# Side-chain swaps in a nanobody against NEDD8

The target is the ubiquitin-like protein NEDD8: MLIKVKTLTGKEIELDIESGDKVERIKEKVEEKEGIPPAQQRLIFAGKQMNEDKTAADYKVVGGSVLHLVLALRGGC

The starting nanobody, numbered sequentially along its chain: QVQLQESGGGLVQAGGSLRLSCAASGRTFSLLTMGWFRQAPGKEREFVAAIWLQIGLTYDADSVKGRFAISRDNAKNTVYLQMNSLKPEDTAVYYCAADDDVLDTSRPSDYAYWGQGTQVTVSS

This is the structural model for those sequences.
């Protein structure tokens, strides 16, 4: 399914993901396109920061969903 | 430490409007996630709206969508809740909350810092 990730500059990148993909895998695909290490990424959807160990389906991400990228200065911890 | 100061609560007639303010200090404002919650007598604390200040992304509860709007003024380190088309069921104590590592904006336990609350009363 095709989703978009909106970056800090407002640029939207398109990703092709599966509903069973872990958020960790989504962050890897963002790295492939934007060069941002997954440890520096926070992905926001539906008012929640997405947990790397959960899947796109766990957050009810569907085709056409827009995720928002925010930077984590110290790996979110 | 983050200190939060709410203001703007009061009595208003149904259909009216009110704007709440929450001034934040003690940390870099743009790194915060800030939210508004409310608690009516006999009810659990309810999520109203939140903003991710790094990017200005907002998230509203369905119960207030289209009527309430969260916004910010970075120069004043202040977040606002504009409340329009108020109903008696909006009567509650409204709380401002903040943290720099919020996982779920709708979950009160994710916020470490809280204001004192401001009463909003909507009369019929």
């Amino acid at each position: 399914m095709l989703i978009k990730v909106k970056t800090l500059t407002g640029k939207e990148i398109e990703l092709d993901i599966e509903s069973g993909d872990k958020v960790e895998r989504i962050k890897e695909k963002v790295e492939e396109k934007e060069g941002i290490p997954p440890a520096q990424q926070r992905l926001i959807f539906a008012g929640k920061q997405m947990n790397e160990d959960k899947t796109a389906a766990d957050y009810k991400v569907v085709g056409g969903s827009v995720l928002h990228l925010v930077l984590a200065l110290r790996g979110g911890c | 430490q983050v200190q939060l100061q709410e203001s703007g609560g009061g009595l208003v007639q149904a259909g009216g409007s009110l704007r709440l303010s929450c001034a934040a200090s003690g940390r870099t404002f743009s790194l915060l996630t800030m939210g508004w919650f409310r608690q009516a007598p006999g009810k659990e604390r309810e999520f109203v709206a939140a903003i991710w200040l790094q990017i200005g992304l907002t998230y509203d509860a369905d119960s207030v969508k289209g009527r309430f709007a969260i916004s910010r003024d970075n120069a004043k380190n202040t977040v606002y809740l504009q409340m329009n088309s108020l109903k008696p069921e909006d009567t509650a104590v409204y709380y401002c909350a903040a943290d720099d590592d919020v996982l779920d904006t709708s979950r009160p336990s994710d916020y470490a810092y809280w204001g004192q609350g401001t009463q909003v009363t909507v009369s019929s």

All structures here are predictions, and every verdict on binding comes from scoring their interfaces rather than from measurement.

## V102S/D104W

With these two CDR3 swaps, predicted binding is far weaker than for the parent, the best design so far and at this point the starting sequence. In the parent, V102 hydrogen-bonds through its backbone to the target's Q49, and D104 lies against the target's K48. The mutant cannot be placed reliably, so its contacts are unknown. Trading an acid beside a lysine for a bulky ring is one plausible cost.

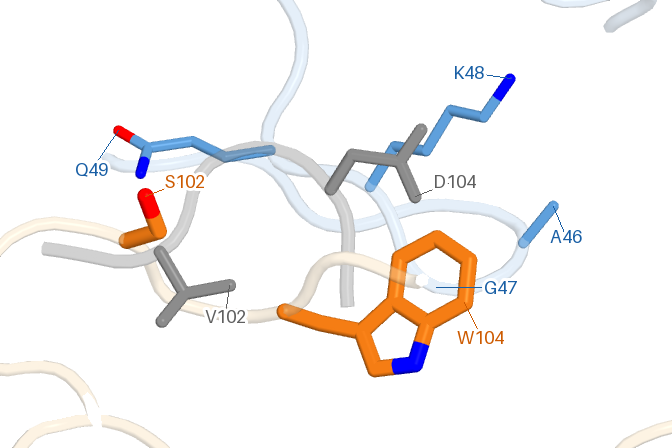
D104W and V102S laid onto the parent's pose near the target's A46, G47, K48 and Q49, with old side chains gray, new ones orange and target residues blue. Throughout, dashed lines are the polar contacts of just the one model drawn; the text counts only contacts that most of the models share.

## V102I/D104F

The modelled interface deteriorates sharply, and again no dependable pose emerges. Isoleucine is a modest enlargement of valine, whereas phenylalanine removes the negative charge next to the target's K48. That makes position 104 the likelier culprit, though the paired swaps cannot be separated.

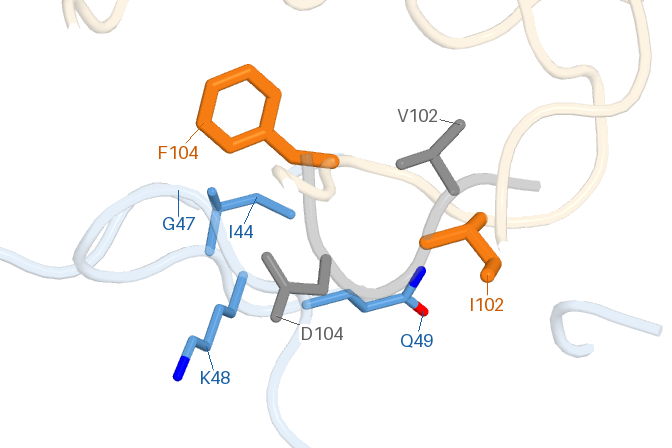
D104F and V102I laid onto the parent's pose, with the target's I44, G47, K48 and Q49.

## V102S/L103N

This mutant is inferior by the score. The parent's L103 pairs backbone to backbone with the target's Q49 and also rests against it. With small polar residues at both 102 and 103, the binding mode becomes uncertain. Either could still offer its backbone, so the loss may lie in side-chain packing or loop shape.

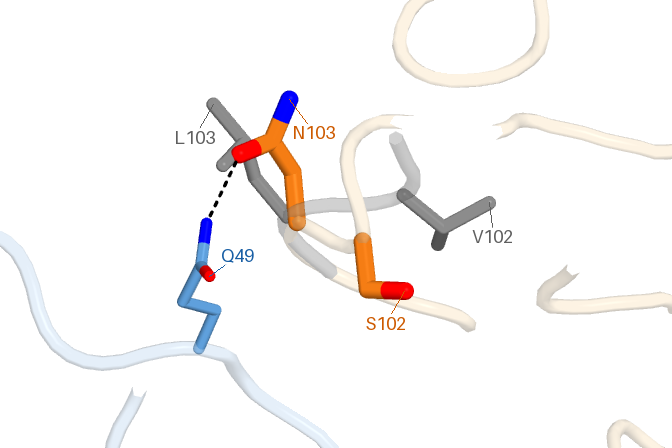
L103N and V102S beside the target's Q49.

## Q54E/L103P

The pair is expected to hurt badly. In CDR2, the parent's Q54 touches the target's V70 and hydrogen-bonds to the backbone of L71. Glutamate cannot donate a hydrogen bond as glutamine can, and proline at 103 has no backbone NH to offer the target's Q49. Either could matter, but the mutant's pose is too uncertain to tell.

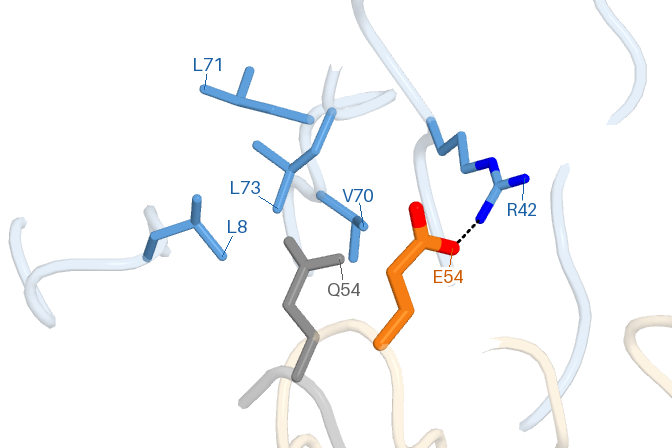
Q54E among the target's L8, R42, V70, L71 and L73.

## D100E/T105H

These swaps are computed to be unfavorable, and they leave no trustworthy pose. The parent's D100 uses its backbone to bond with the target's R42, while T105 nestles against the target's G47 and hydrogen-bonds to its backbone. Glutamate keeps the charge but adds length, and histidine may be too large for such a close approach to glycine.

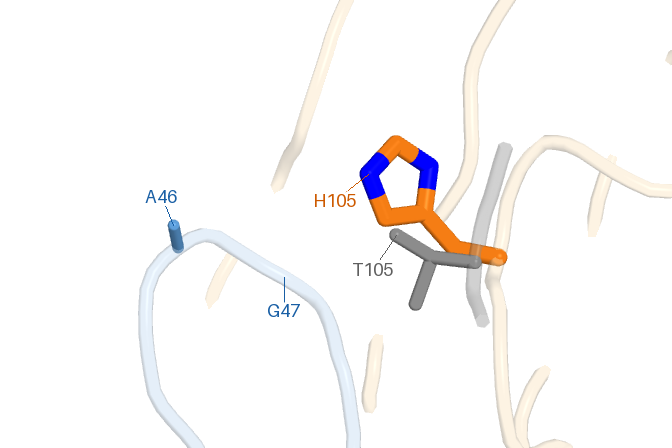
T105H next to the target's A46 and G47.

## L57T/Y59L

Predicted binding is much weaker. The parent's L57 covers the target's I44 and H68, and Y59 lies over the target's A46 and G47. Both CDR2 replacements are smaller, which probably leaves this largely nonpolar surface less well covered. The mutant has no reliable placement to confirm that.

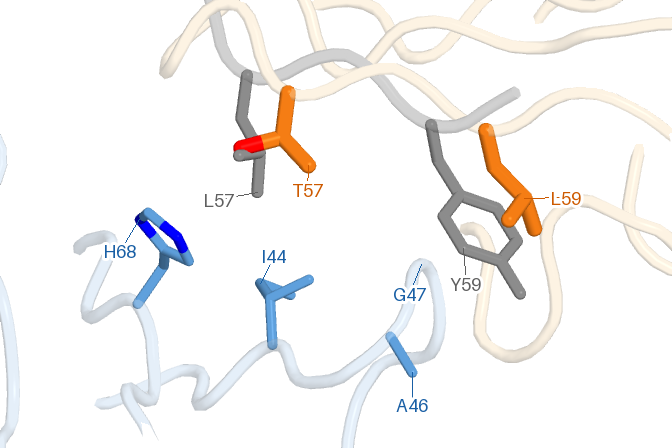
L57T and Y59L with the target's I44, A46, G47 and H68.

## S30Y/L103Y

The modelled interface improves, and this mutant becomes the parent. In CDR1, S30 had no consistent contact, while Y30 just reaches the target's L73. Y103 keeps both the backbone pairing and the packing that leucine had with the target's Q49. The larger rings may bury more surface, but the contacts change little and neither swap can take the credit alone.

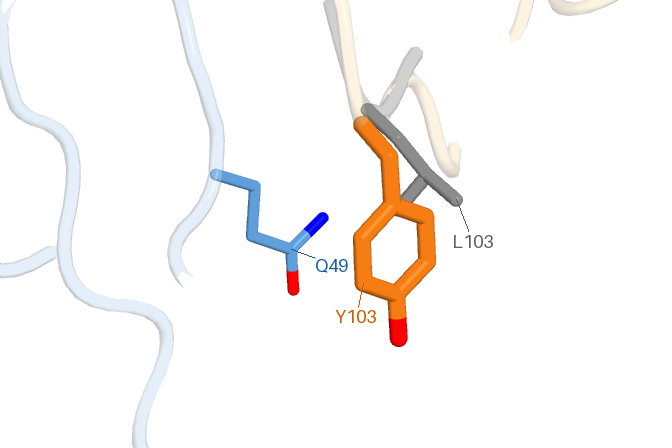
L103Y beside the target's Q49.

## D101N/S106Y

This pair is expected to help, and both swaps are carried forward. D101 formed a salt bridge with the target's R42 and a hydrogen bond with Q49. Neutral N101 hydrogen-bonds to both and stays packed against R42, so a charge appears unnecessary here.

S106 made no lasting contact, whereas Y106 settles against the target's G47, and the binder's Y59 gains a hydrogen bond to that glycine's backbone. The gain could come from either swap or both.

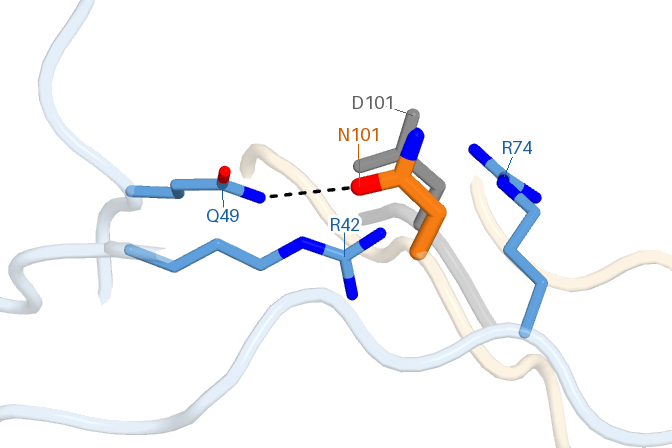
D101N with the target's R42, Q49 and R74.

## T105S

Predicted binding is essentially unchanged, so the parent stays. Serine retains threonine's hydrogen bonds to the backbone of the target's G47 but loses the packing against it. Meanwhile, the binder's Y106 picks up a bond to the backbone of the target's A46. Threonine's methyl group seems dispensable when a small hydroxyl side chain remains.

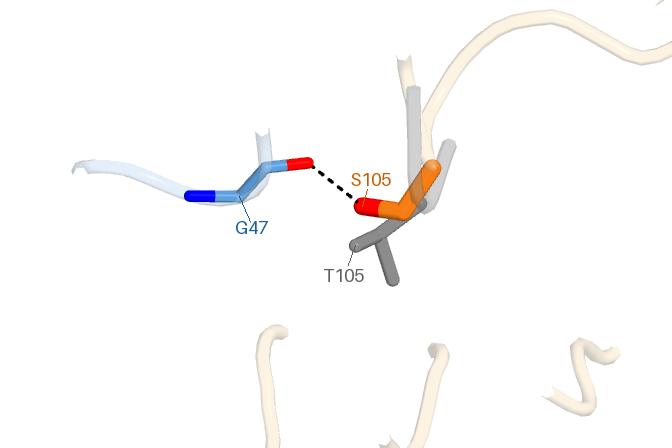
T105S next to the target's G47.

## T105S/Y106M

By the score, this mutant is level with the parent, and it is not adopted. S105 again keeps its bonds to the target's G47. Methionine gives up tyrosine's contact with that glycine and only grazes the target's K48, while the binder's W52 gains contact with G47.

Hydrogen bonds from Y59 to the target's G47 and from N101 to the target's R42 also disappear. Apparently neither these bonds nor the ring at 106 is indispensable.

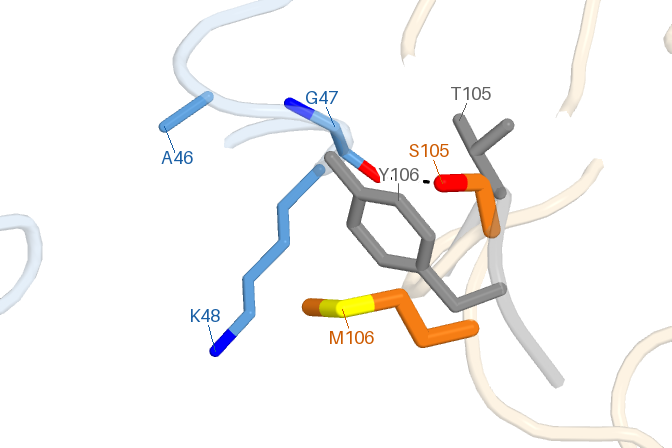
T105S and Y106M with the target's A46, G47 and K48.

## N101F

This single swap is computed to be strongly unfavorable. N101 hydrogen-bonds to the target's R42 and Q49 and sits snugly against R42, whereas phenylalanine loses those bonds and merely brushes the arginine. Since aspartate and asparagine both engage this site, it seems to call for a compact polar side chain.

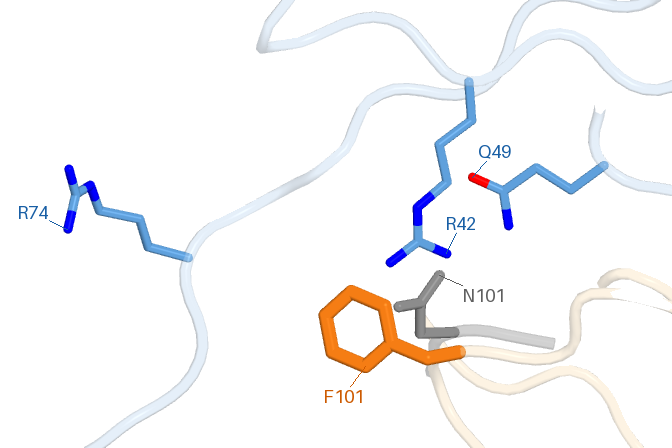
N101F with the target's R42, Q49 and R74.

## T28L

The modelled interface is about as good as before, and the swap is not kept. Neither threonine nor leucine at this CDR1 position makes a persistent contact with NEDD8. Extra hydrophobic surface presumably earns nothing without a partner to cover.

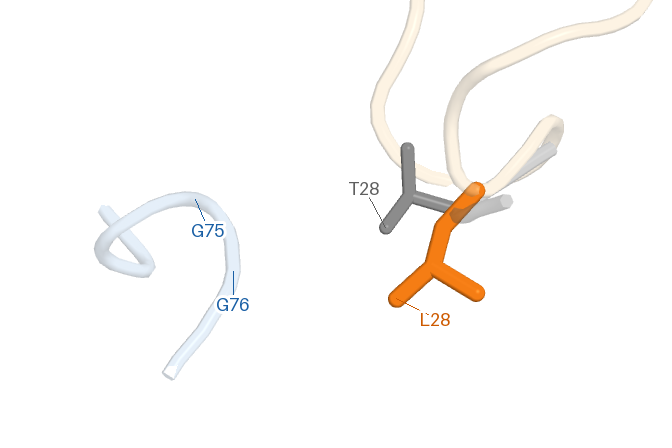
T28L and the target's G75 and G76.

## L32S

Predicted binding is stronger, making this mutant the new parent. L32 had no stable contact with the target, and serine only skims the target's R42. The clearer changes are elsewhere in CDR1: Y30 gains packing against the target's R74, while L31 lets go of the target's L73. The benefit is probably indirect, with a smaller residue letting the loop settle differently against NEDD8's C-terminal tail.

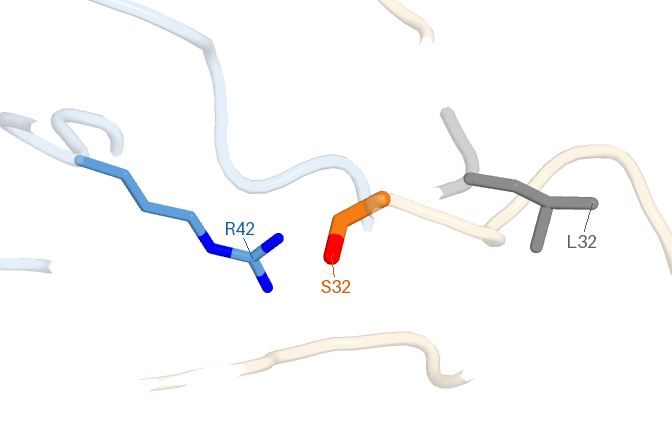
L32S near the target's R42.

## S32Y/Y59N

The mutant is far inferior by the score. Y32 makes no regular contact, and the binder's Y30 loses its hold on the target's L73 and R74. N59 still touches the target's G47 but lacks tyrosine's backbone hydrogen bond there and its contact with A46. The binder's T105 also loses its packing against G47.

New contacts from L31, W52 and L57 to the target's L73, G47 and I44, respectively, evidently do not compensate. Both swaps remain suspects.

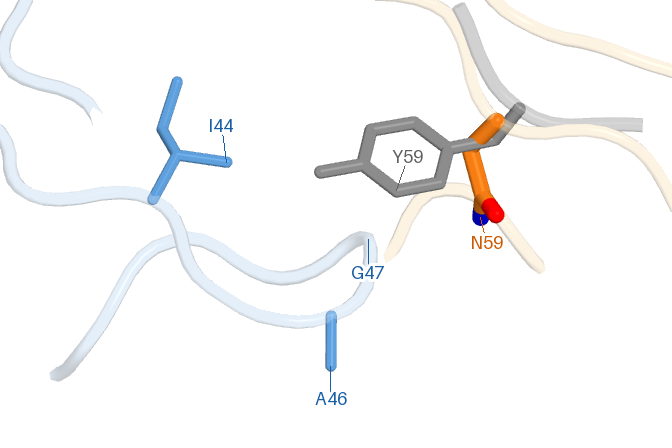
Y59N with the target's I44, A46 and G47.

## S32Y/Y106R

These swaps are expected to hurt considerably. Y32 again finds no partner, and Y30 again comes away from the target's L73 and R74, reinforcing the idea that bulk at 32 disturbs CDR1.

Arginine at 106 replaces a contact with the target's G47 by a positive charge close to the target's K48. The binder's Y59 loses its bond to G47, although L57 gains contact with the target's I44. Neutral methionine was tolerated at 106, so repulsion is a reasonable guess for part of the loss.

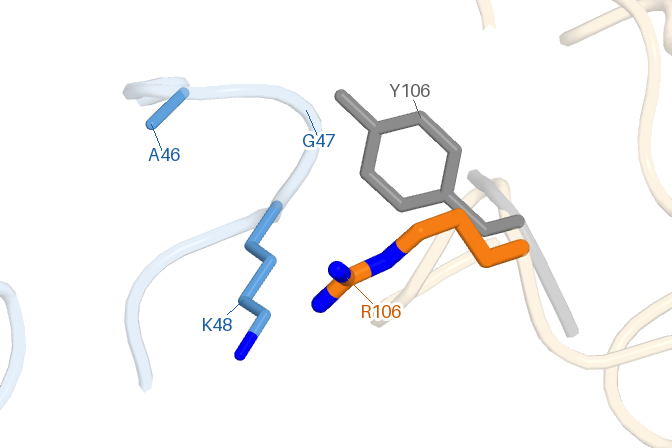
Y106R with the target's A46, G47 and K48.

## I55Q/Y103W

The modelled interface deteriorates. The parent's I55 fits against the target's L8, H68 and V70. Glutamine still touches L8 and V70, and it adds hydrogen bonds to H68 and to the backbones of the target's K6, T7 and L69. W103 keeps tyrosine's interactions with the target's Q49 and extends to N51, while the binder's L57 gains contact with the target's I44.

These contacts do not explain the decline. One possibility is that burying a polar amide in a greasy patch costs more than its bonds repay.

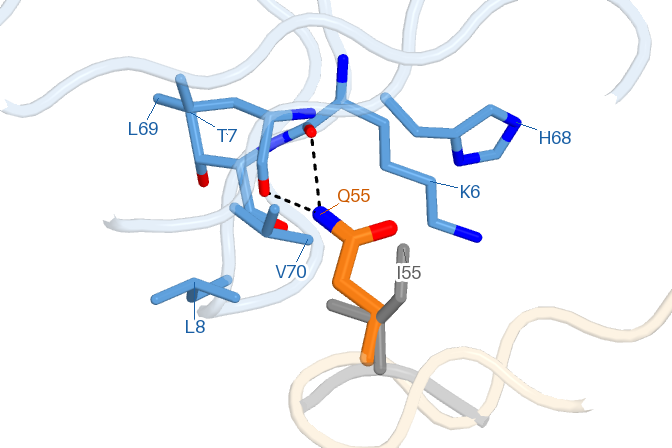
I55Q among the target's K6, T7, L8, H68, L69 and V70.

## I55T/Y103L

This combination is computed to be unfavorable. Threonine makes only glancing contact with the target's L8, L69 and V70, in place of isoleucine's packing against L8, H68 and V70. Leucine at 103 preserves the interactions with the target's Q49.

Elsewhere, W52 reaches the target's V70 and D100 forms a salt bridge with the target's R74, without rescuing the mutant. Poorer hydrophobic filling at 55 would fit both this result and the previous one, though position 103 changed each time too.

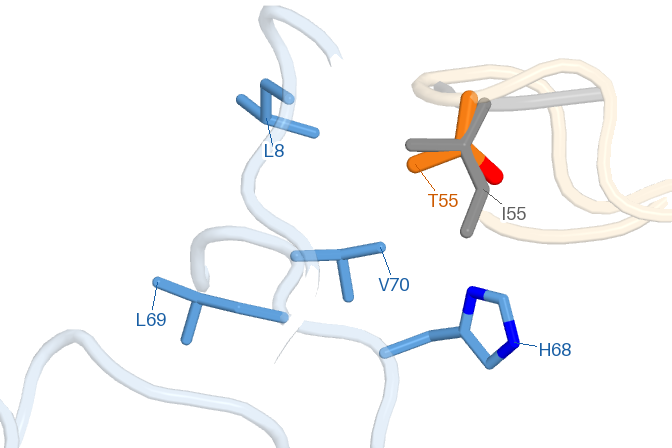
I55T with the target's L8, H68, L69 and V70.

## V102H/D104S

Predicted binding is far weaker, and the complex has no well-defined pose. In the current parent, V102 bonds through its backbone to the target's Q49, and D104 both touches the target's K48 and forms a salt bridge with it. Serine cannot supply that charge, and histidine may unsettle the loop.

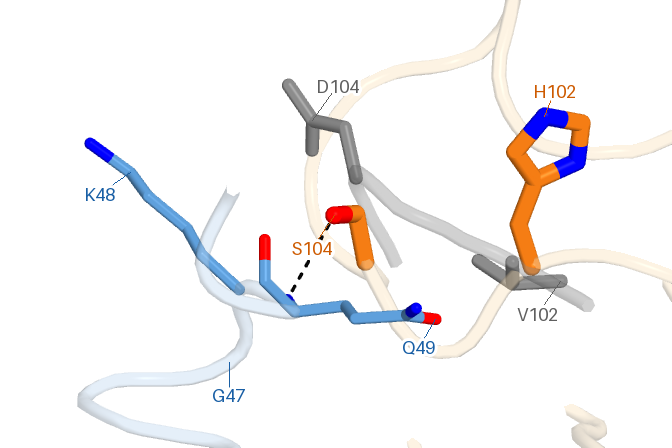
V102H and D104S with the target's G47, K48 and Q49.

## Y30V/D104L

The mutant is markedly inferior by the score. Y30 lies along the target's L73, R74 and G75, while the shorter valine only grazes R74. L104 remains against the target's K48 but cannot form the salt bridge, and the binder's T105 loses its backbone pairing and packing with the target's G47. This suggests that D104 helps seat CDR3, although the lost tail contacts could matter as much.

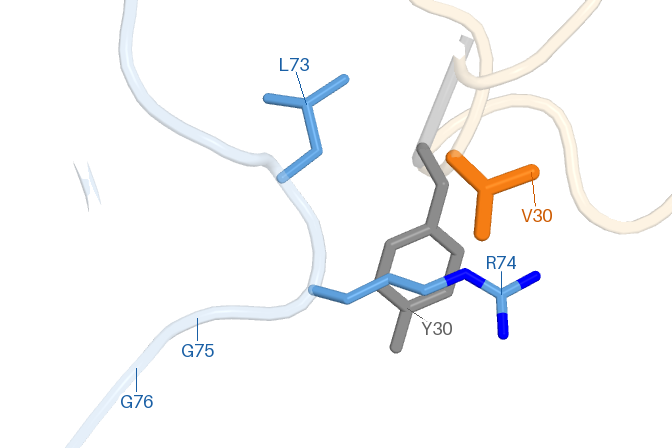
Y30V with the target's L73, R74, G75 and G76.

## The resulting design: S30Y/L32S/D101N/L103Y/S106Y

The best design overall is the parent established by L32S. It has a confidently modelled interface and is far superior to the starting nanobody by the score.

Its sequence: QVQLQESGGGLVQAGGSLRLSCAASGRTFYLSTMGWFRQAPGKEREFVAAIWLQIGLTYDADSVKGRFAISRDNAKNTVYLQMNSLKPEDTAVYYCAADDNVYDTYRPSDYAYWGQGTQVTVSS

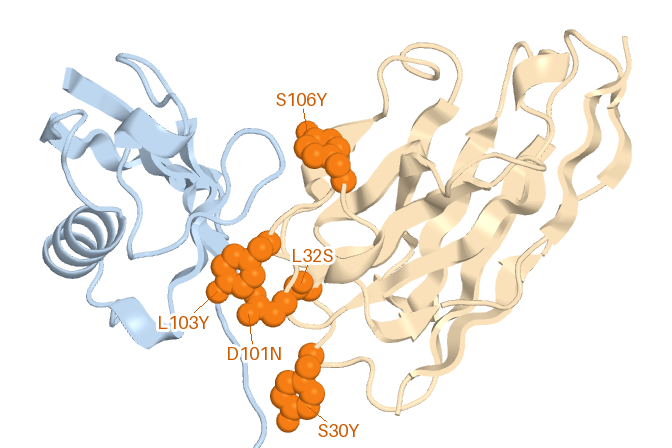
The whole final complex, with the target pale blue, the binder pale orange and side chains that differ from the start shown as orange spheres.

## What NEDD8 wants from a binder

The predictions favor nonpolar cover over the target's L8, I44, H68 and V70, supplied by the binder's W52, I55 and L57. Beside them, Q54 bonds to the backbone of the target's L71, and Y59 spans the target's A46 and G47. Mutants with smaller or more polar residues at 55, 57 or 59 all fare worse, though each carries a second swap.

In CDR3, the models favor preserving backbone hydrogen bonds from D100 to the target's R42, from V102 and Y103 to its Q49, and from T105 to its G47. Position 101 suits a compact polar residue, 104 an aspartate facing the target's K48, and 105 threonine or serine. Tyrosine serves at 103, and either tyrosine or methionine at 106.

In CDR1, the favored arrangement is a tyrosine at 30, joining F29 against the target's tail, with a small serine at 32.

The clearest thing to avoid is phenylalanine at 101. With less certainty, because they come from paired swaps, the predictions also argue against bulk at 32 or 105, replacing V102, proline at 103, losing the acid at 104, and placing a positive charge near the target's K48.